# Tuning a nanobody against a bacterial YdeI/OmpD-associated family protein

The target, a bacterial YdeI/OmpD-associated family protein (possibly one domain of it): MSADPSGLRRPRHPIPDFVMTALNERGLMKAYKARPAYQQNDYIGWINQAKRQETREKRLRQMLDELEAGGVYMNMKHPASERA

The starting nanobody, numbered sequentially rather than by an antibody scheme: DVQLVESGGGLVQAGGSLGLSCAASGTTYIIPEMGWYRQAPGKQREMVATSYMSGYTDYADSAKGRFTISRDNAKNTVYLQMNSLKPEDTAVYYCNYFVADRGGTTYDYWGQGTQVTVSS

The predicted pose of the binder on its target:
């Protein structure tokens, strides 16, 4: 029995430098890495897809706030992330 | 308990367009990913387009610029608009919902498929 990678065939997005800096400055890197891969990829893809700097910063801020609060993913409850 | 119903497939001439839809019934789960895959006879199933909870989208190279995915979270419905269709787009198209529960367990739900045939 081996894990079927079909649900994991999506490429992992690397953390952009500006996101990594913000995660480290707020002490949230551990919280980020504890999130399921689909959440990590969604956050990064979403932030990178923003065309305007203002929107990118707003999306980054939302991710950081949700990581800090725990238990939330894109404004939806996610109890599994309430504590690491 | 989740059932996915695709619609919109059919026969179209090269250069034509088709719109596919897929609706889920019987669930209020968080659905982080809604997407479309396709499988031609004798080939492996391949991703065509995926829409994420945030609104971020991903497309296979073969679909970029021709296909558009969208989702309606209130209706748990995902759509695929296919333009400039080519004979190589001929395949059975499947919708796929990637669902996550509170405990972190993930589930894949697949539709039964809808045939798209593009004639030259």
């Amino acid at each position: 029995m081996s894990a079927d990678p079909s649900g994991l065939r999506r490429p992992r997005h690397p953390i952009p430098d500006f996101v990594m800096t913000a995660l480290n400055e707020r002490g949230l890197m551990k919280a980020y890495k504890a999130r399921p891969a689909y959440q990590q990829n969604d956050y990064i893809g979403w932030i990178n897809q923003a065309k305007r700097q203002e929107t990118r910063e707003k999306r980054l801020r939302q991710m950081l706030d949700e990581l800090e609060a725990g238990g939330v993913y894109m404004n939806m409850k996610h109890p599994a992330s309430e504590r690491a | 308990d989740v059932q996915l119903v695709e619609s919109g497939g059919g026969l179209v001439q090269a250069g034509g367009s088709l719109g596919l839809s897929c609706a889920a019934s019987g669930t209020t789960y968080i659905i982080p990913e809604m997407g479309w895959y396709r499988q031609a006879p004798g080939k492996q199933r391949e991703m065509v387009a995926t829409s994420y909870m945030s609104g971020y989208t991903d497309y296979a190279d073969s679909a970029k610029g021709r296909f558009t995915i969208s989702r309606d979270n209130a209706k748990n419905t995902v759509y695929l608009q296919m333009n400039s269709l080519k004979p190589e787009d001929t395949a059975v198209y499947y919708c796929n919902y990637f669902v996550a529960d509170r405990g972190g367990t993930t589930y894949d739900y697949w539709g039964q498929g809808t045939q798209v045939t593009v004639s030259s």

All structures and binding effects here are computed, and it would take experiments to confirm them.

1. If the binder carried Thr106→Val, would its predicted binding get stronger? No, it would weaken instead. In the parent sequence, Thr106 in the binder's CDR3 loop rests against the target's Tyr38. Valine is nearly the same shape but has a methyl in place of the hydroxyl, and the mutant finds no reliable pose. The hydroxyl may matter, though no hydrogen bond to the target explains why.

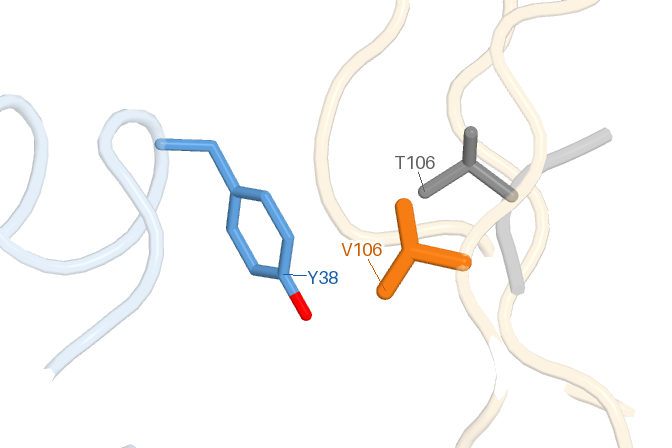
Thr106→Val beside the target's Tyr38, with the old side chain in gray, the new one in orange and target residues in blue. Only one of the repeated predictions is pictured each time, with dashes for its possible hydrogen bonds; the text goes by what most predictions agree on, which may be fewer bonds.

2. What is the best estimate of how Ser54→Lys affects binding? It weakens it greatly, by this estimate. Ser54, in CDR2, hydrogen bonds to the target's Asp42 through both backbone and side chain, and nestles against Trp46 and Met74. Lysine might seem a natural partner for an aspartate, but the mutant cannot be placed with confidence. A long, charged side chain probably has no room here.

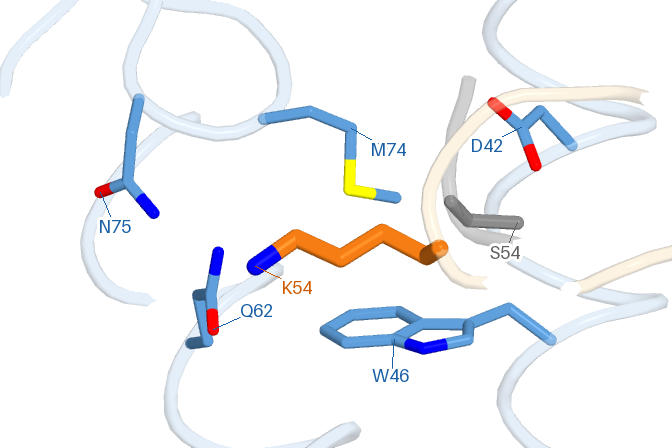
Ser54→Lys laid onto the parent's pose, with the target's Asp42, Trp46 and Met74.

3. Would the Tyr56→Ala mutant be a stronger or a weaker candidate? Weaker, the prediction suggests. This CDR2 tyrosine hydrogen bonds to the target's His13 and lies across Gly45 and Gln49 on a helix. Glycine leaves an open patch that a flat ring can cover. Alanine has neither ring nor hydroxyl, which may be why the binding pose becomes uncertain.

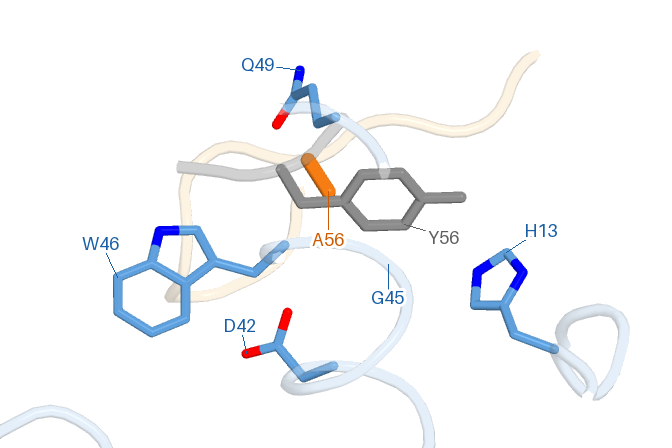
Tyr56→Ala near the target's His13, Gly45 and Gln49.

4. With Tyr56→Arg, would the modelled binding get stronger? No, it would be much weaker, and no dependable pose emerges. Arginine has the length to reach the target's His13, but it is flexible and positively charged. It seems a poor substitute for a rigid, neutral ring over the target's Gly45 and Gln49.

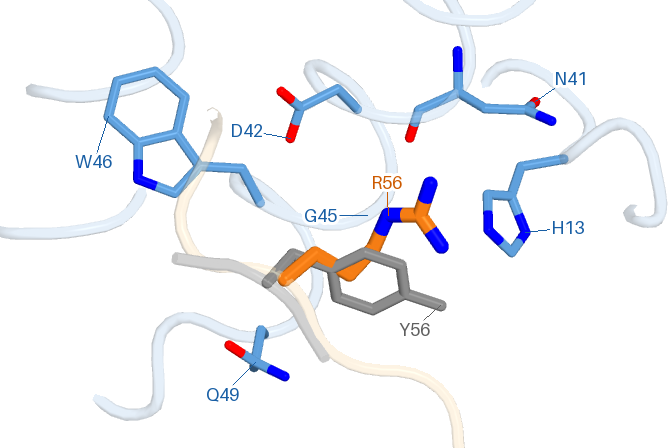
Tyr56→Arg laid onto the parent's pose, with the target's His13, Gly45 and Gln49.

5. Do Tyr52→Trp and Gly55→Arg together strengthen, weaken or preserve binding? They weaken it sharply, by this estimate. In the parent's CDR2, Tyr52 leans on the target's Arg10, while Gly55 only grazes Gln49. The mutant has no convincing pose. Both mutations add bulk, and losing glycine also restricts the backbone, but either could be responsible.

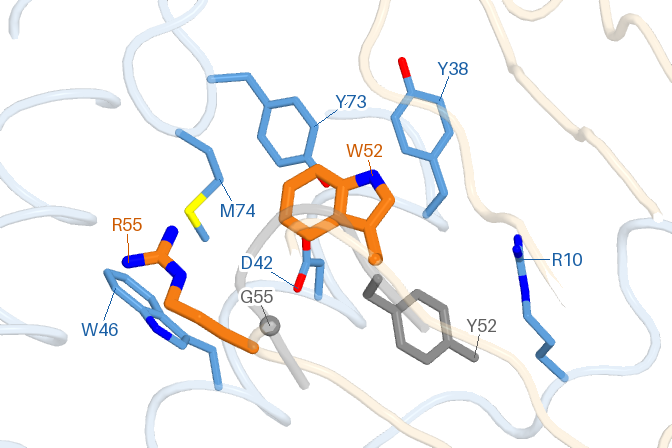
Tyr52→Trp and Gly55→Arg laid onto the parent's pose, with target residues including Arg10, Asp42 and Trp46.

6. Would Tyr52→Asp with Ser54→Pro make a stronger or a weaker candidate? Far weaker, going by the prediction, which settles on no clear pose. Aspartate could in principle pair with the target's Arg10, but it gives up the ring that lay against it. Proline lacks both the backbone NH and the hydroxyl that serine can offer the target's Asp42. Either loss could be costly.

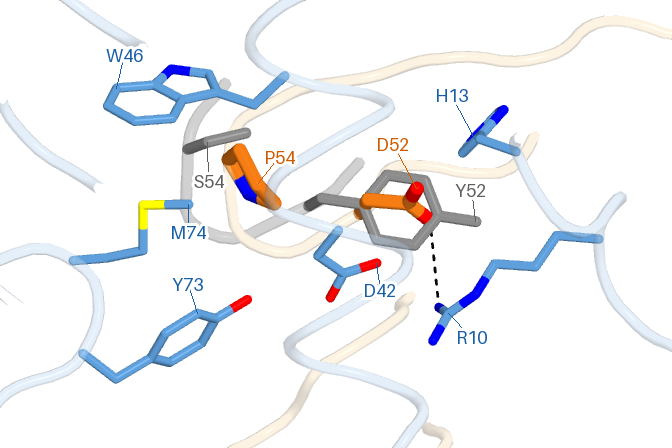
Tyr52→Asp and Ser54→Pro near the target's Arg10, Asp42, Trp46 and Met74.

7. If the binder carried Tyr56→His, would its computed binding improve? No, it would fall steeply, again without a trustworthy pose. Histidine keeps an aromatic ring, but a smaller, more polar one that may not reach the target's His13 while covering Gly45 and Gln49. The parent's contacts do not explain why it fares worse than alanine.

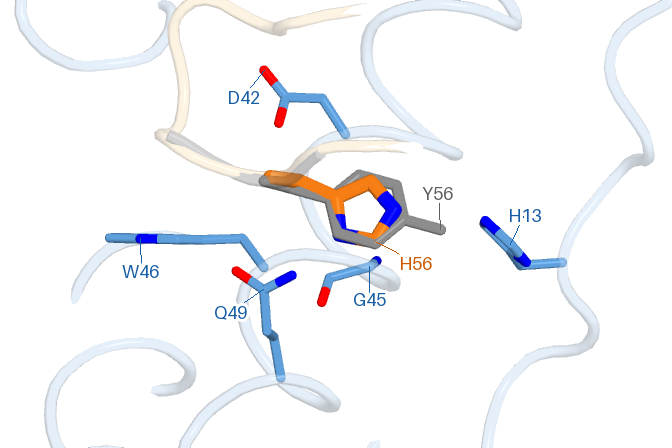
Tyr56→His laid onto the parent's pose, with the target's His13, Gly45 and Gln49.

8. What is the best estimate for Phe98→Leu? It strengthens binding greatly, by this estimate. Phe98, in CDR3, touches the target's Tyr38. With leucine the binder shifts its pose, and the new side chain meets both Tyr38 and Arg10. A smaller, branched hydrophobic group appears to let the surfaces seat better than the rigid ring allows. This mutant becomes the parent sequence.

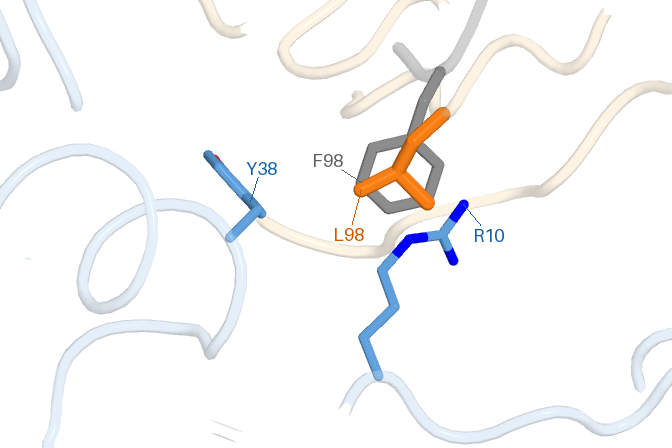
Phe98→Leu with the target's Arg10 and Tyr38.

9. Would Tyr52→Lys with Ser54→Asn be a stronger or a weaker candidate? Much weaker, it is predicted. In the shifted pose, Tyr52 sits against the target's Asp42, and lysine adds a salt bridge there. Asn54 still touches the target's Trp46 and Met74, but trades serine's hydrogen bonds for a bond to Asp42's backbone. Nearby, the binder's Met53 loses its backbone bond to Asp42, and its Tyr56 lets go of Trp46 and the His13 hydrogen bond. The salt bridge apparently cannot pay for disturbing the loop.

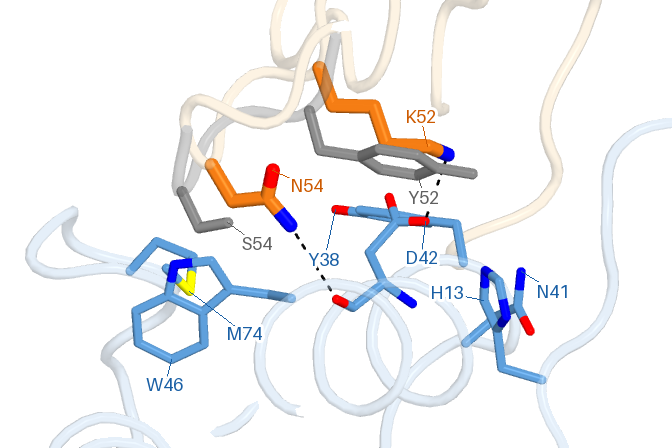
Tyr52→Lys and Ser54→Asn among the target's His13, Asp42, Trp46 and Met74.

10. Would Leu98→Arg make the predicted binding stronger? No, it would weaken severely, leaving no reliable pose. Leucine fits against the target's Arg10 and Tyr38. Arginine would bring a longer side chain and a second positive charge right next to Arg10, so crowding and repulsion are both plausible causes.

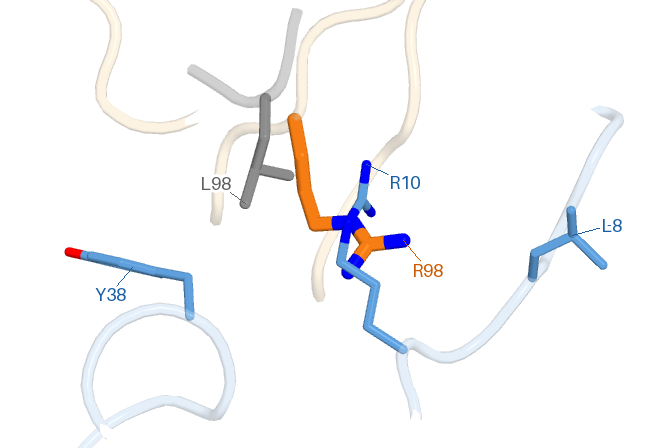
Leu98→Arg laid onto the parent's pose, with the target's Leu8, Arg10 and Tyr38.

11. How are Tyr52→Thr and Asp58→Gln together expected to affect binding? They weaken it considerably, by this estimate, and the pose is uncertain. Threonine is too short to reproduce the tyrosine's packing on the target's Asp42. Asp58, also in CDR2, only brushes the target's His13, so the lost ring is the likelier culprit, although the pairing leaves that unproven.

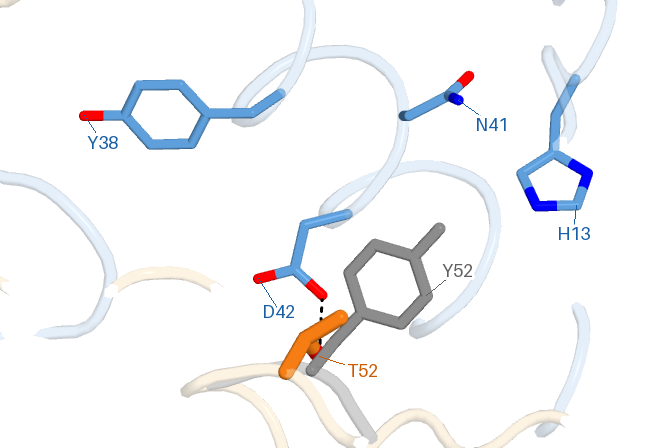
Tyr52→Thr near the target's Tyr38, Asn41 and Asp42.

12. Would the Gly104→Asp mutant be a stronger or a weaker candidate? Stronger, the prediction says. Gly104, in CDR3, makes only glancing contact with the target's Ala80. Aspartate reaches out to pack against the target's Pro36 and His78 and to hydrogen bond with Tyr38 and His78. Its short carboxylate seems well placed to accept bonds from these side chains. The mutation joins Leu98 in the parent sequence.

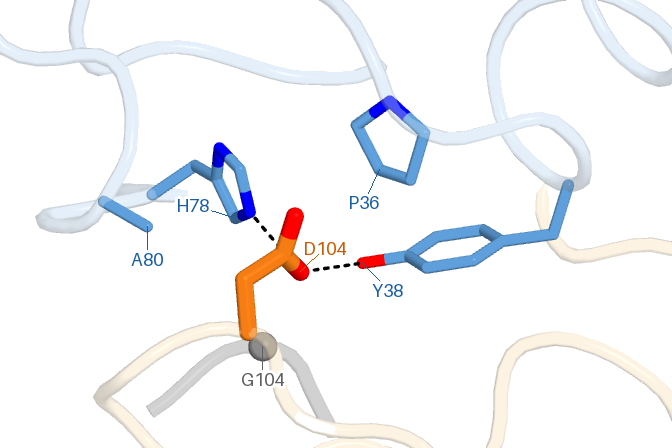
Gly104→Asp with the target's Pro36, Tyr38, His78 and Ala80.

13. If the binder carried Tyr56→Trp and Thr106→Pro, would its modelled binding get stronger? No, it would be far weaker. Tryptophan covers the same target residues as tyrosine now does (His13, Gly45, Trp46 and Gln49) but loses the hydrogen bond to His13. Proline keeps threonine's contact with the target's Tyr38, though it could strain CDR3. The missing bond is the visible difference, but the cost cannot be assigned to either mutation alone.

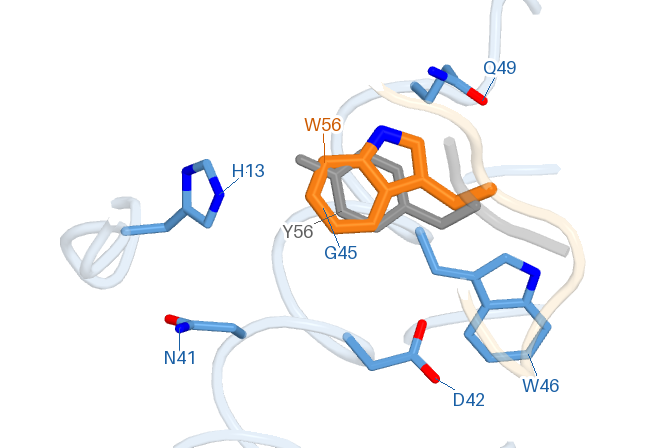
Tyr56→Trp against the target's His13, Gly45, Trp46 and Gln49.

14. Do Pro32→Val and Met53→Ile together strengthen, weaken or preserve binding? They strengthen it, by this estimate. Val32, in CDR1, keeps proline's contact with the target's Tyr38, and the binder's neighboring Glu33 now touches that ring too. Ile53, in CDR2, retains the backbone bond to the target's Asp42 and adds Met74 to its packing on Tyr73 and Met76. Branched hydrophobic side chains plausibly suit both surfaces, though their shares of the gain are unknown. Both pass into the parent sequence.

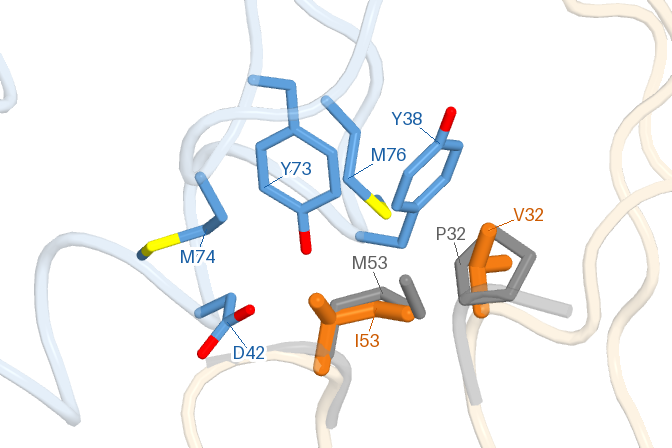
Pro32→Val and Met53→Ile with the target's Tyr38, Asp42, Tyr73, Met74 and Met76.

15. Would Tyr56→Gly with Asp58→Gln be a stronger or a weaker candidate? A far weaker one, as computed. Glycine gives up the tyrosine's hydrogen bond and broad packing, keeping just a faint touch on the target's Gln49. Gln58 now packs against the target's Pro11 and His13, and the binder's Met47 also reaches Pro11. However, the binder's Ile53 loses its bond to Asp42, and its Leu98 leaves Tyr38. New contacts at the edge seem unable to replace central ones.

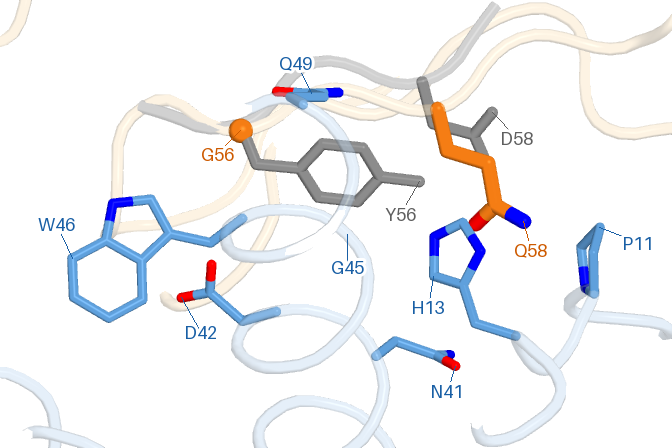
Tyr56→Gly and Asp58→Gln near the target's Pro11, His13, Gly45, Trp46 and Gln49.

16. With Thr106→Asn, would the predicted binding get stronger? No, it would weaken. Asparagine stays on the target's Tyr38 and gains a backbone-to-backbone hydrogen bond with Ser6. Meanwhile, the binder's Asp104 loses its bonds to Tyr38 and His78 and its contact with Pro36. Since valine also fares worse here, threonine's combination of branching and a hydroxyl may help hold CDR3 in shape.

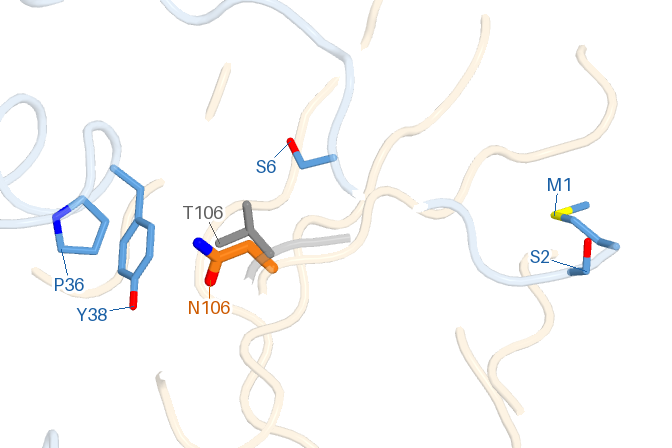
Thr106→Asn near the target's Ser6, Pro36 and Tyr38.

17. What is the best estimate for Asp58→Ser with Leu98→Val? Binding weakens, by this estimate. Ser58 makes no lasting contact where aspartate skimmed the target's His13. Val98 loses the target's Tyr38 and scarcely reaches Arg10. The binder's Trp110 also comes off the target's Pro5, although an unfavorable approach between the binder's Asp108 and the target's Asp4 disappears. Valine is probably too short, but it is not tested alone.

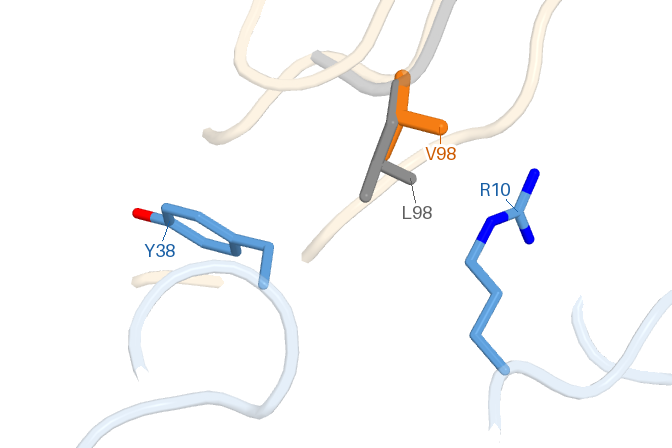
Leu98→Val with the target's Arg10 and Tyr38.

The best design overall carries Pro32→Val, Met53→Ile, Phe98→Leu and Gly104→Asp. It has a confidently modelled interface and is predicted to bind far better than the starting nanobody.

Its sequence: DVQLVESGGGLVQAGGSLGLSCAASGTTYIIVEMGWYRQAPGKQREMVATSYISGYTDYADSAKGRFTISRDNAKNTVYLQMNSLKPEDTAVYYCNYLVADRGDTTYDYWGQGTQVTVSS

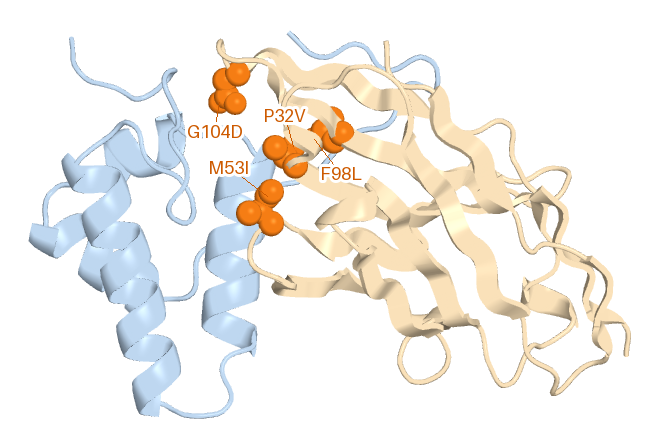
The whole final complex, with the target in pale blue, the binder in pale orange and the side chains that differ from the start as orange spheres.

So what does this target want from a binder? Around its Asp42 and the adjoining helix, the predictions favor a closely fitted CDR2: small, hydrogen-bonding Ser54, and Tyr56 to cover the helix while bonding to the target's His13. They also favor keeping the binder's Tyr52 and placing hydrophobic Ile53 against the target's Tyr73, Met74 and Met76, though both positions are only changed alongside others.

Around the target's Tyr38, they favor the binder's Val32, Ala100 and Thr106 for compact packing, medium-sized Leu98 to span across to Arg10, and Asp104 to hydrogen bond with Tyr38 and His78. The target's Arg10 is also met by salt bridges from the binder's Glu33 and Asp108, which are never varied.

The predictions argue against a long, charged side chain at binder position 54, a positive charge or phenylalanine's bulk at 98, and every replacement tried for Tyr56 or Thr106. They also warn against gaining a new contact at the expense of the hydrogen bonds already holding CDR2 and CDR3 to the target.